# Review of a minibinder against a Planctomycetia helix-turn-helix domain protein

The target, a helix-turn-helix domain protein from Planctomycetia: MAPMKRPVQPEHHHPFENSHSLTHLAHRWHVPRRKIRDLLKSGTLPFVDLEGQLRVPDPAVQAFESHQRQHLE

The starting binder, 83 residues long: GYRYRAIEDTETGRLIGVLMRREGRRAQRFAALSEADARRLRAALEASRENVEPLPPSGPFRYYDFSRDPAVVALAEEIRAAQ

The site on the target ran from the Ser42 helix through a loop (Gly43 to Phe47) into the strand holding Asp49, and took in Pro57 and the helical stretch from Pro59 to Gln70. All structures and binding effects here were predicted by computer, and none was measured. Each mutant was made from, and compared with, the best design up to that point, called the baseline. Swaps always refer to binder residues.

Mutant 1. Ala76Val ranked higher than the starting design and became the baseline. The position lay in the binder's second helix and made no lasting contact with the target as either residue. Valine may have filled space within the binder better, but the interface offered no explanation.

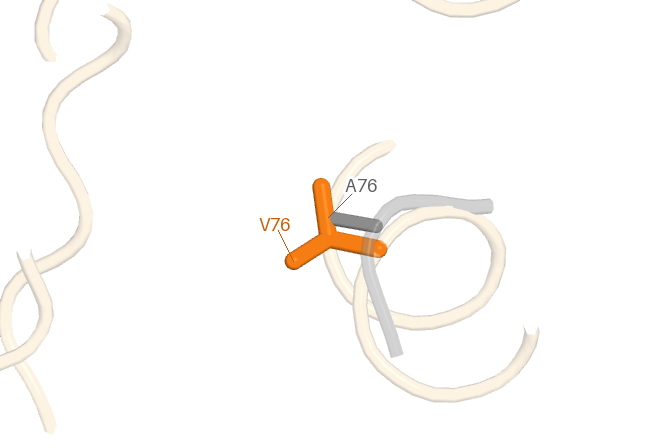
Ala76Val, with no target residue near enough to draw; close-ups show the old side chain in gray, the new in orange and target residues in blue. Here and below, any dashes link polar atoms that lie close in one sampled model; only those that persist from model to model count as bonds in the text.

Mutant 2. Glu11His, Ala32Ser and Ser58Arg together left predicted binding about the same and were not kept. Loop residue 11 traded contact with target Gln70 for packing on target His67 and a hydrogen bond to target Gln68. Strand residue 32 only grazed target Pro59 in either form. In another loop, Arg58 still lay against target Gly43 but lacked the serine's hydrogen bonds to the target backbone at Ser42, Gly43 and Thr44. Gains and losses may have cancelled.

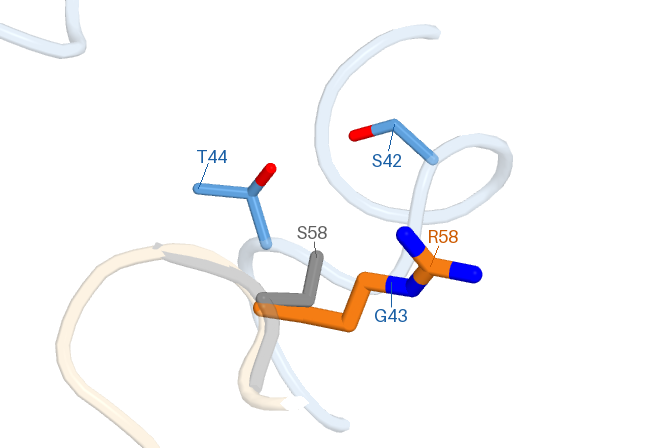
Ser58Arg beside target Ser42, Gly43 and Thr44.

Mutant 3. Phe30Val with Pro60Thr was expected to be a far weaker binder and was dropped. Phe30, in the third strand, had rested on target Pro57 and Pro59, while loop residue Pro60 had met target Phe64 and His67. Both swaps removed pairings of proline and aromatic rings, and the mutant could not be placed reliably on the target. Neither swap could be singled out from this result.

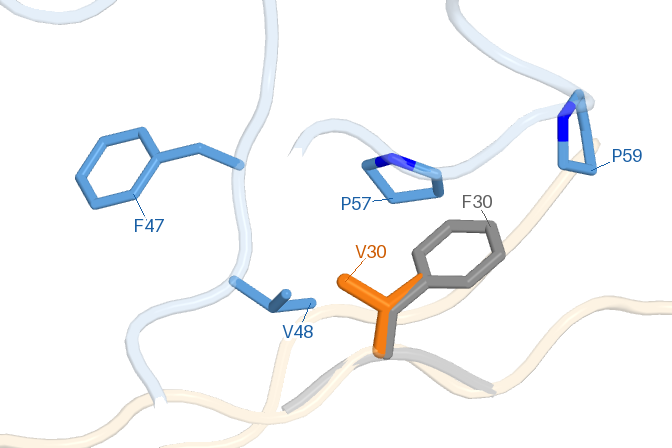
Phe30Val laid onto the baseline's pose, with target Phe47, Val48, Pro57 and Pro59.

Mutant 4. Arg49Pro with Tyr63Lys ranked level with the baseline, which stood. Loop residue 49 was off the interface. In the fourth strand, Lys63 kept the tyrosine's hydrogen bond to the backbone of target Gly43, suggesting that this bond did not need an aromatic residue. Elsewhere, binder Glu11 gained a hydrogen bond to target Ser66, and binder Ile7 slipped off target Pro46.

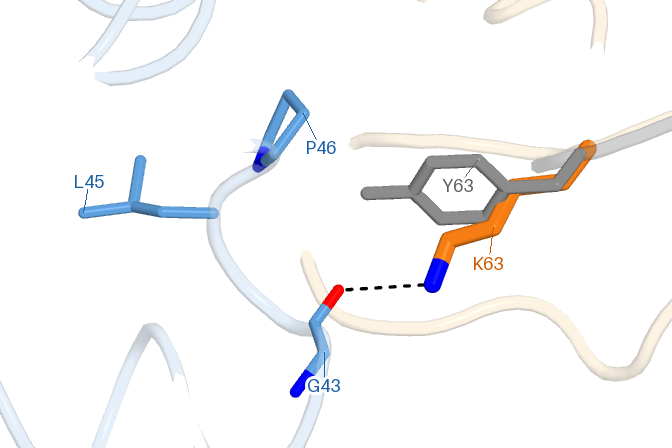
Tyr63Lys near target Gly43, Leu45 and Pro46.

Mutant 5. Glu11His plus Ala27Pro was predicted to boost binding, and both swaps were carried forward. His11 lay on target His67 instead of Gln70. Ala27, in the loop before the third strand, had only brushed target Asp49. Pro27 packed against target Phe47 and formed a backbone-to-backbone hydrogen bond with target Asp49. Its neighbours shifted too: binder Arg26 settled onto target Phe47 and Leu54, while binder Gln28 lost its hydrogen bonds to the target backbone at Phe47 and Asp49. Proline's restricted backbone may have held the loop in a better shape, though neither swap was tested alone.

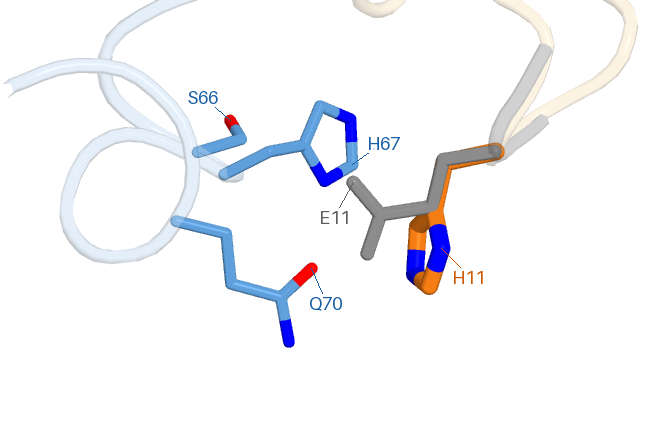
Glu11His with target Ser66, His67 and Gln70.

Mutant 6. Phe30Met made a much poorer predicted binder and was discarded. No dependable pose remained once the phenyl ring on target Pro57 and Pro59 was gone. Methionine is hydrophobic and similar in size, so the flat, rigid face of the ring was probably what mattered. Losing that ring may also have been enough to account for mutant 3.

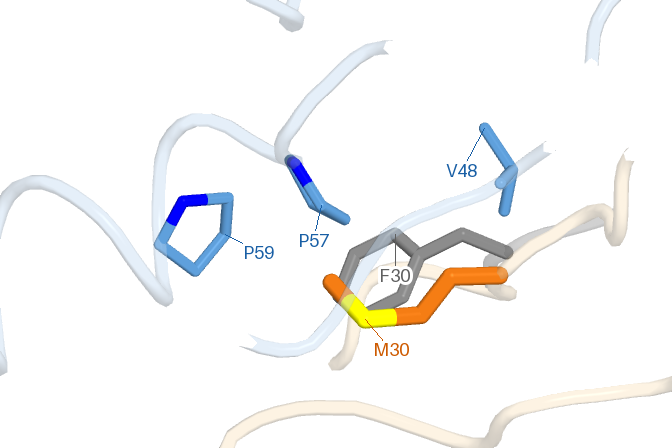
Phe30Met laid onto the baseline's pose, with target Val48, Pro57 and Pro59.

Mutant 7. Ile7Val made little difference to predicted binding and was not adopted. Ile7, in the first strand, had packed on target Pro46, which the shorter valine scarcely reached. Binder Pro60 also lost touch with target His67. Neither contact appeared essential.

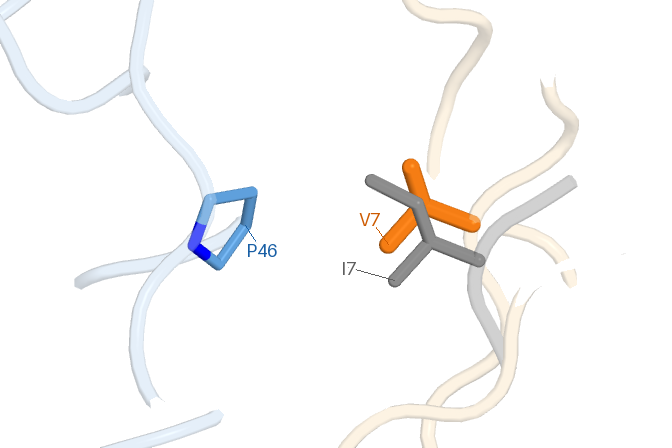
Ile7Val next to target Pro46.

Mutant 8. Pro27Trp, Pro60Tyr and Phe61Ser together ranked far lower, so the baseline stayed. The binding position became uncertain. Bulky aromatics had replaced the loop prolines that met target Phe47 and Phe64, and a small polar serine had replaced the fourth-strand ring covering target Pro46, Ala60 and Ala63. Any of these could have been responsible.

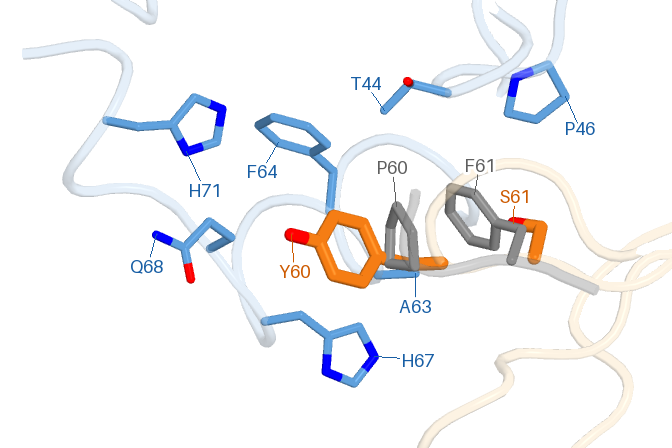
Pro60Tyr and Phe61Ser, with target residues including Pro46, Ala63, Phe64 and His67.

Mutant 9. Arg26Ile was predicted to diminish binding and was set aside. Arg26 had stretched across target Phe47, Asp49 and Leu54 and formed a salt bridge with the aspartate. Isoleucine still touched target Phe47 and Asp49, but had no charge and missed Leu54. Binder Pro27 also came off target Phe47, and a new backbone hydrogen bond between binder His11 and target His67 did not compensate. The spot seemed to suit a long side chain with a positive tip.

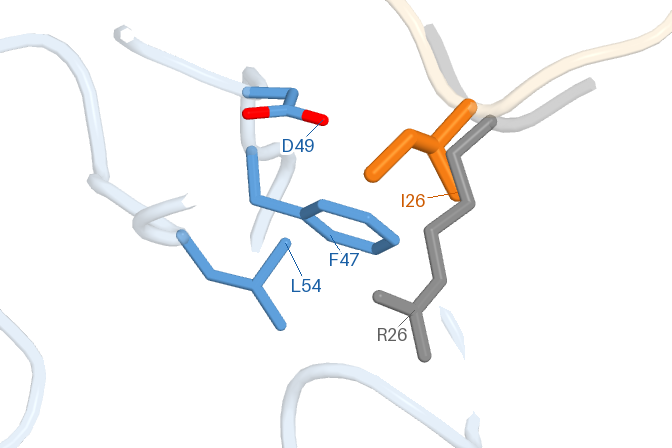
Arg26Ile against target Phe47, Asp49 and Leu54.

Mutant 10. With Phe30Ala the design was expected to be a much weaker binder, and the swap was rejected. A methyl group could hardly cover target Pro57 and Pro59, and no trustworthy pose emerged. The result agreed with valine and methionine in pointing to a need for the ring.

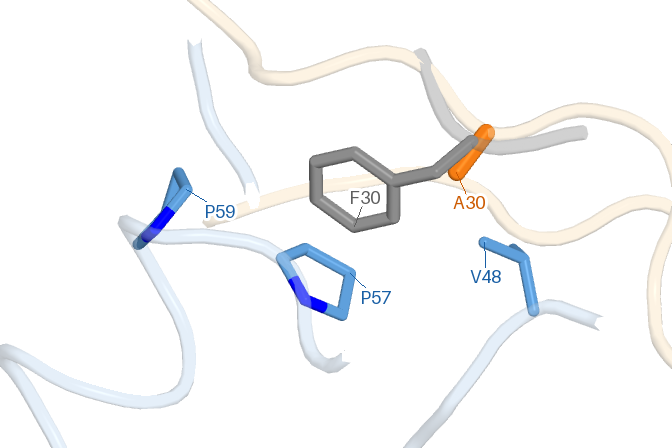
Phe30Ala laid onto the baseline's pose, with target Val48, Pro57 and Pro59.

Mutant 11. His11Thr with Phe61Trp was a poorer predicted binder and went no further. Thr11 stayed on target His67. Trp61 kept the packing on target Pro46, Ala60 and Ala63 and added a hydrogen bond to the backbone of target Thr44, a residue that binder Pro60 now also touched. However, binder Ser58 lost its hydrogen bond to target Ser42 and its packing on Gly43, and binder Pro27 left target Phe47. The larger ring may have displaced its surroundings, although the threonine could have contributed.

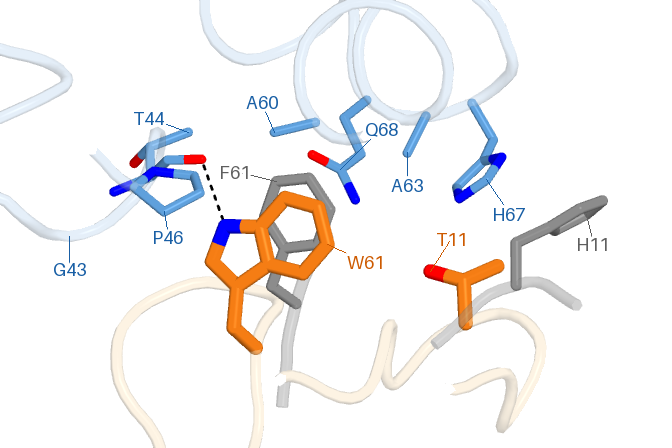
Phe61Trp and His11Thr, with target residues including Thr44, Pro46, Ala60, Ala63 and His67.

Mutant 12. Ser58Arg with Arg80Leu ranked about the same, leaving the baseline in place. As in mutant 2, Arg58 kept the packing on target Gly43 without the serine's hydrogen bonds to the target backbone, so those bonds looked dispensable. Residue 80, in the second helix, had no sustained target contact.

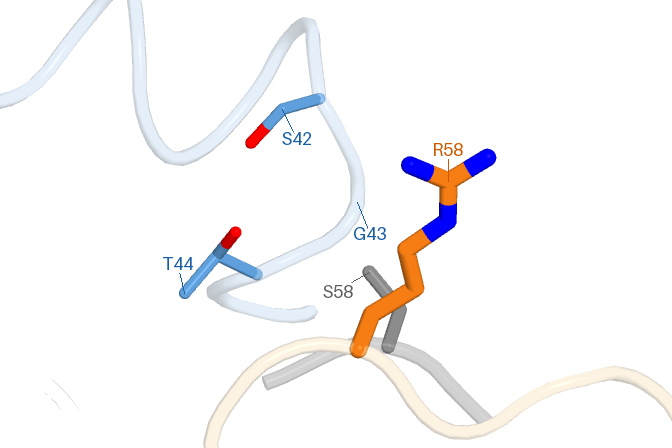
Ser58Arg alongside target Ser42, Gly43 and Thr44.

Mutant 13. Leu45Ile, Arg68Asn and Arg80Leu were predicted to leave binding essentially unchanged and were not retained. They lay in the first helix, a loop and the second helix respectively, and none engaged the target before or after.

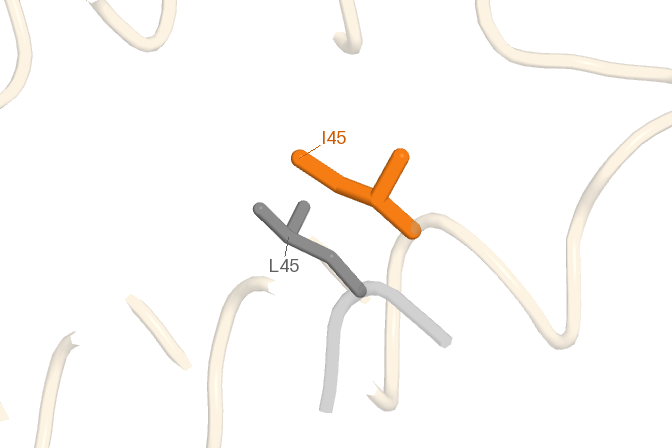
Leu45Ile, with no target residue close enough to draw.

Mutant 14. Asp9Leu, Gly59Tyr and Pro60Ile were together predicted to diminish binding sharply and were abandoned. The binder took up a different pose. In the first strand, Asp9 had packed on target Ala63 and hydrogen-bonded to target His67, whereas Leu9 held no contact. Loop residue Gly59 had just skimmed target Thr44, but Tyr59 reached target Lys35. Ile60 kept target Phe64, lost His67 and met Trp29 and Gln68. Both new loop residues made backbone hydrogen bonds with target Gln68. Replacing a glycine-proline pair probably reshaped the loop, though the lost aspartate may have mattered too.

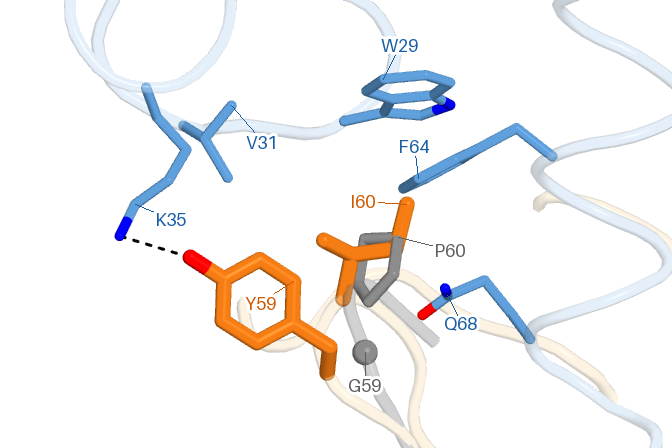
Pro60Ile and Gly59Tyr, with the old binder laid onto the new pose, near target Trp29, Val31, Lys35, Phe64 and Gln68.

Mutant 15. His11Ala, Leu45Ile and Ser58Arg gave a better predicted binder, which became the baseline. Ala11 only grazed target His67 and Gln70, where histidine had packed on His67. Ile45 stayed off the interface. Arg58 lay on target Gly43 and this time kept the hydrogen bond to the backbone of target Ser42, though not those to Gly43 and Thr44. Leu45Ile and Ser58Arg had each appeared in neutral mutants, which hinted at the alanine or the combination, but the contacts did not explain the gain.

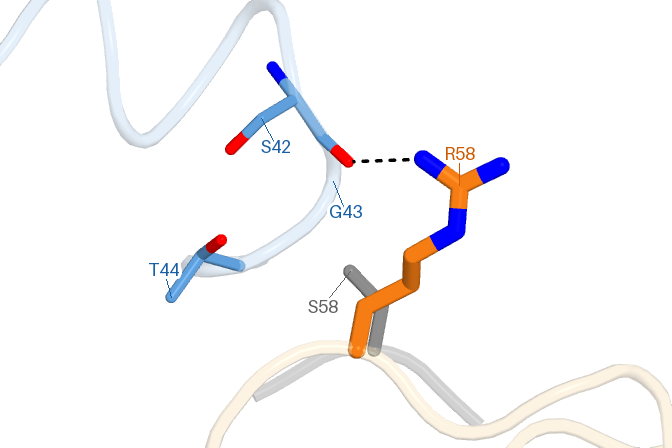
Ser58Arg with target Ser42, Gly43 and Thr44.

Mutant 16. Ala11Pro with Phe61Lys ranked far below the baseline and was not kept. No reliable pose was found. Lysine put a charge where the ring had covered nonpolar target Pro46, Ala60 and Ala63, a likely mismatch that echoed the serine in mutant 8. Proline could also have strained the loop near target His67 and Gln70.

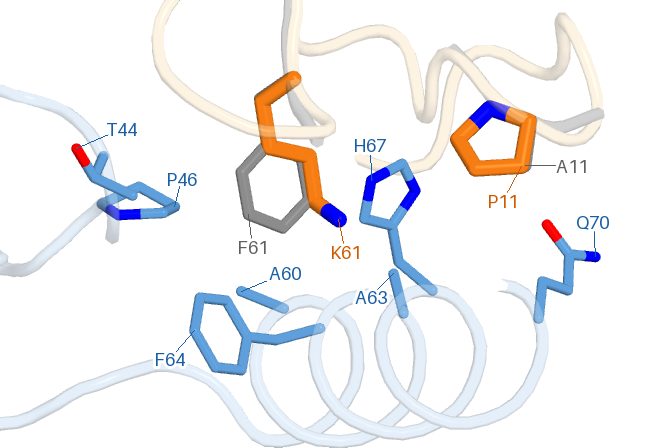
Phe61Lys and Ala11Pro laid onto the baseline's pose, with target residues including Pro46, Ala60, Ala63, His67 and Gln70.

Mutant 17. Thr10His, Ile16Trp and Arg29Leu yielded what was expected to be a far weaker binder, and the baseline held. Loop residue 10 lost its faint contact with target His67, and third-strand residue 29 stayed marginal to target Val48. In the second strand, Trp16 kept the isoleucine's packing on target Pro59 and Ala60 and extended to Pro46. Meanwhile binder Phe30 lost target Pro59, and binder Asp9 lost target Ala63. The tryptophan may have crowded its neighbours, though it was not tested alone.

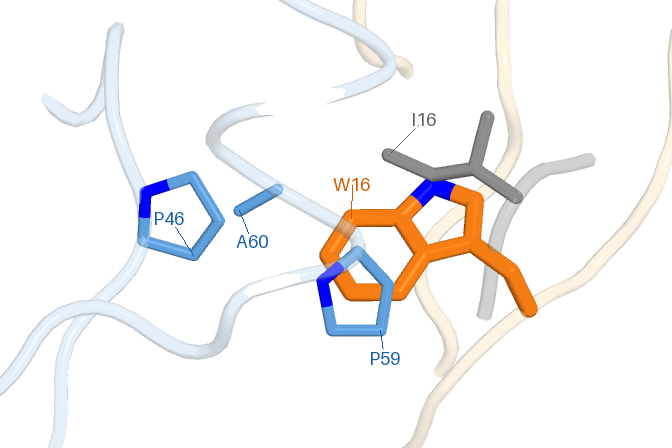
Ile16Trp against target Pro46, Pro59 and Ala60.

The best design overall was mutant 15: GYRYRAIEDTATGRLIGVLMRREGRRPQRFAALSEADARRLRAAIEASRENVEPLPPRGPFRYYDFSRDPAVVALVEEIRAAQ

It differed from the start by Glu11Ala, Ala27Pro, Leu45Ile, Ser58Arg and Ala76Val. It ranked far higher than the starting design, and its interface was predicted with confidence.

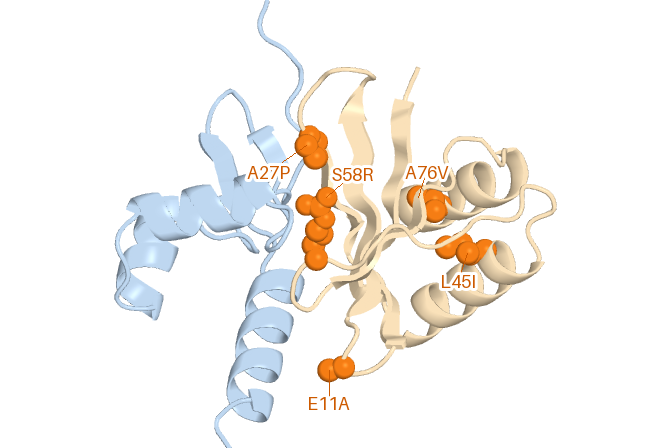
The whole final complex, with the target in pale blue, the binder in pale orange and side chains that differ from the start as orange spheres.

For this target, the predictions favored close nonpolar cover of its prolines and alanines. The clearest preference was for phenylalanine at binder position 30, over target Pro57 and Pro59. Binder Phe61 on target Pro46, Ala60 and Ala63, binder Ile16 on target Pro59 and Ala60, and binder Pro60 on target Phe64 and His67 also looked worth keeping, although they were changed only alongside other residues. At the target's strand, the predictions favored a long, positive Arg26 paired with target Asp49 and, less certainly, Pro27 against target Phe47. Binder positions 7, 11, 58 and 63 were more forgiving, accepting valine, alanine, arginine and lysine respectively.

The predictions argued against aliphatic residues at binder position 30 and isoleucine at 26. More tentatively, they disfavored polar or charged residues at 61, tryptophan at 16 or 61, and disturbing the binder's Gly59–Pro60 loop. Extra contacts from larger side chains brought no predicted benefit when the existing packing was displaced.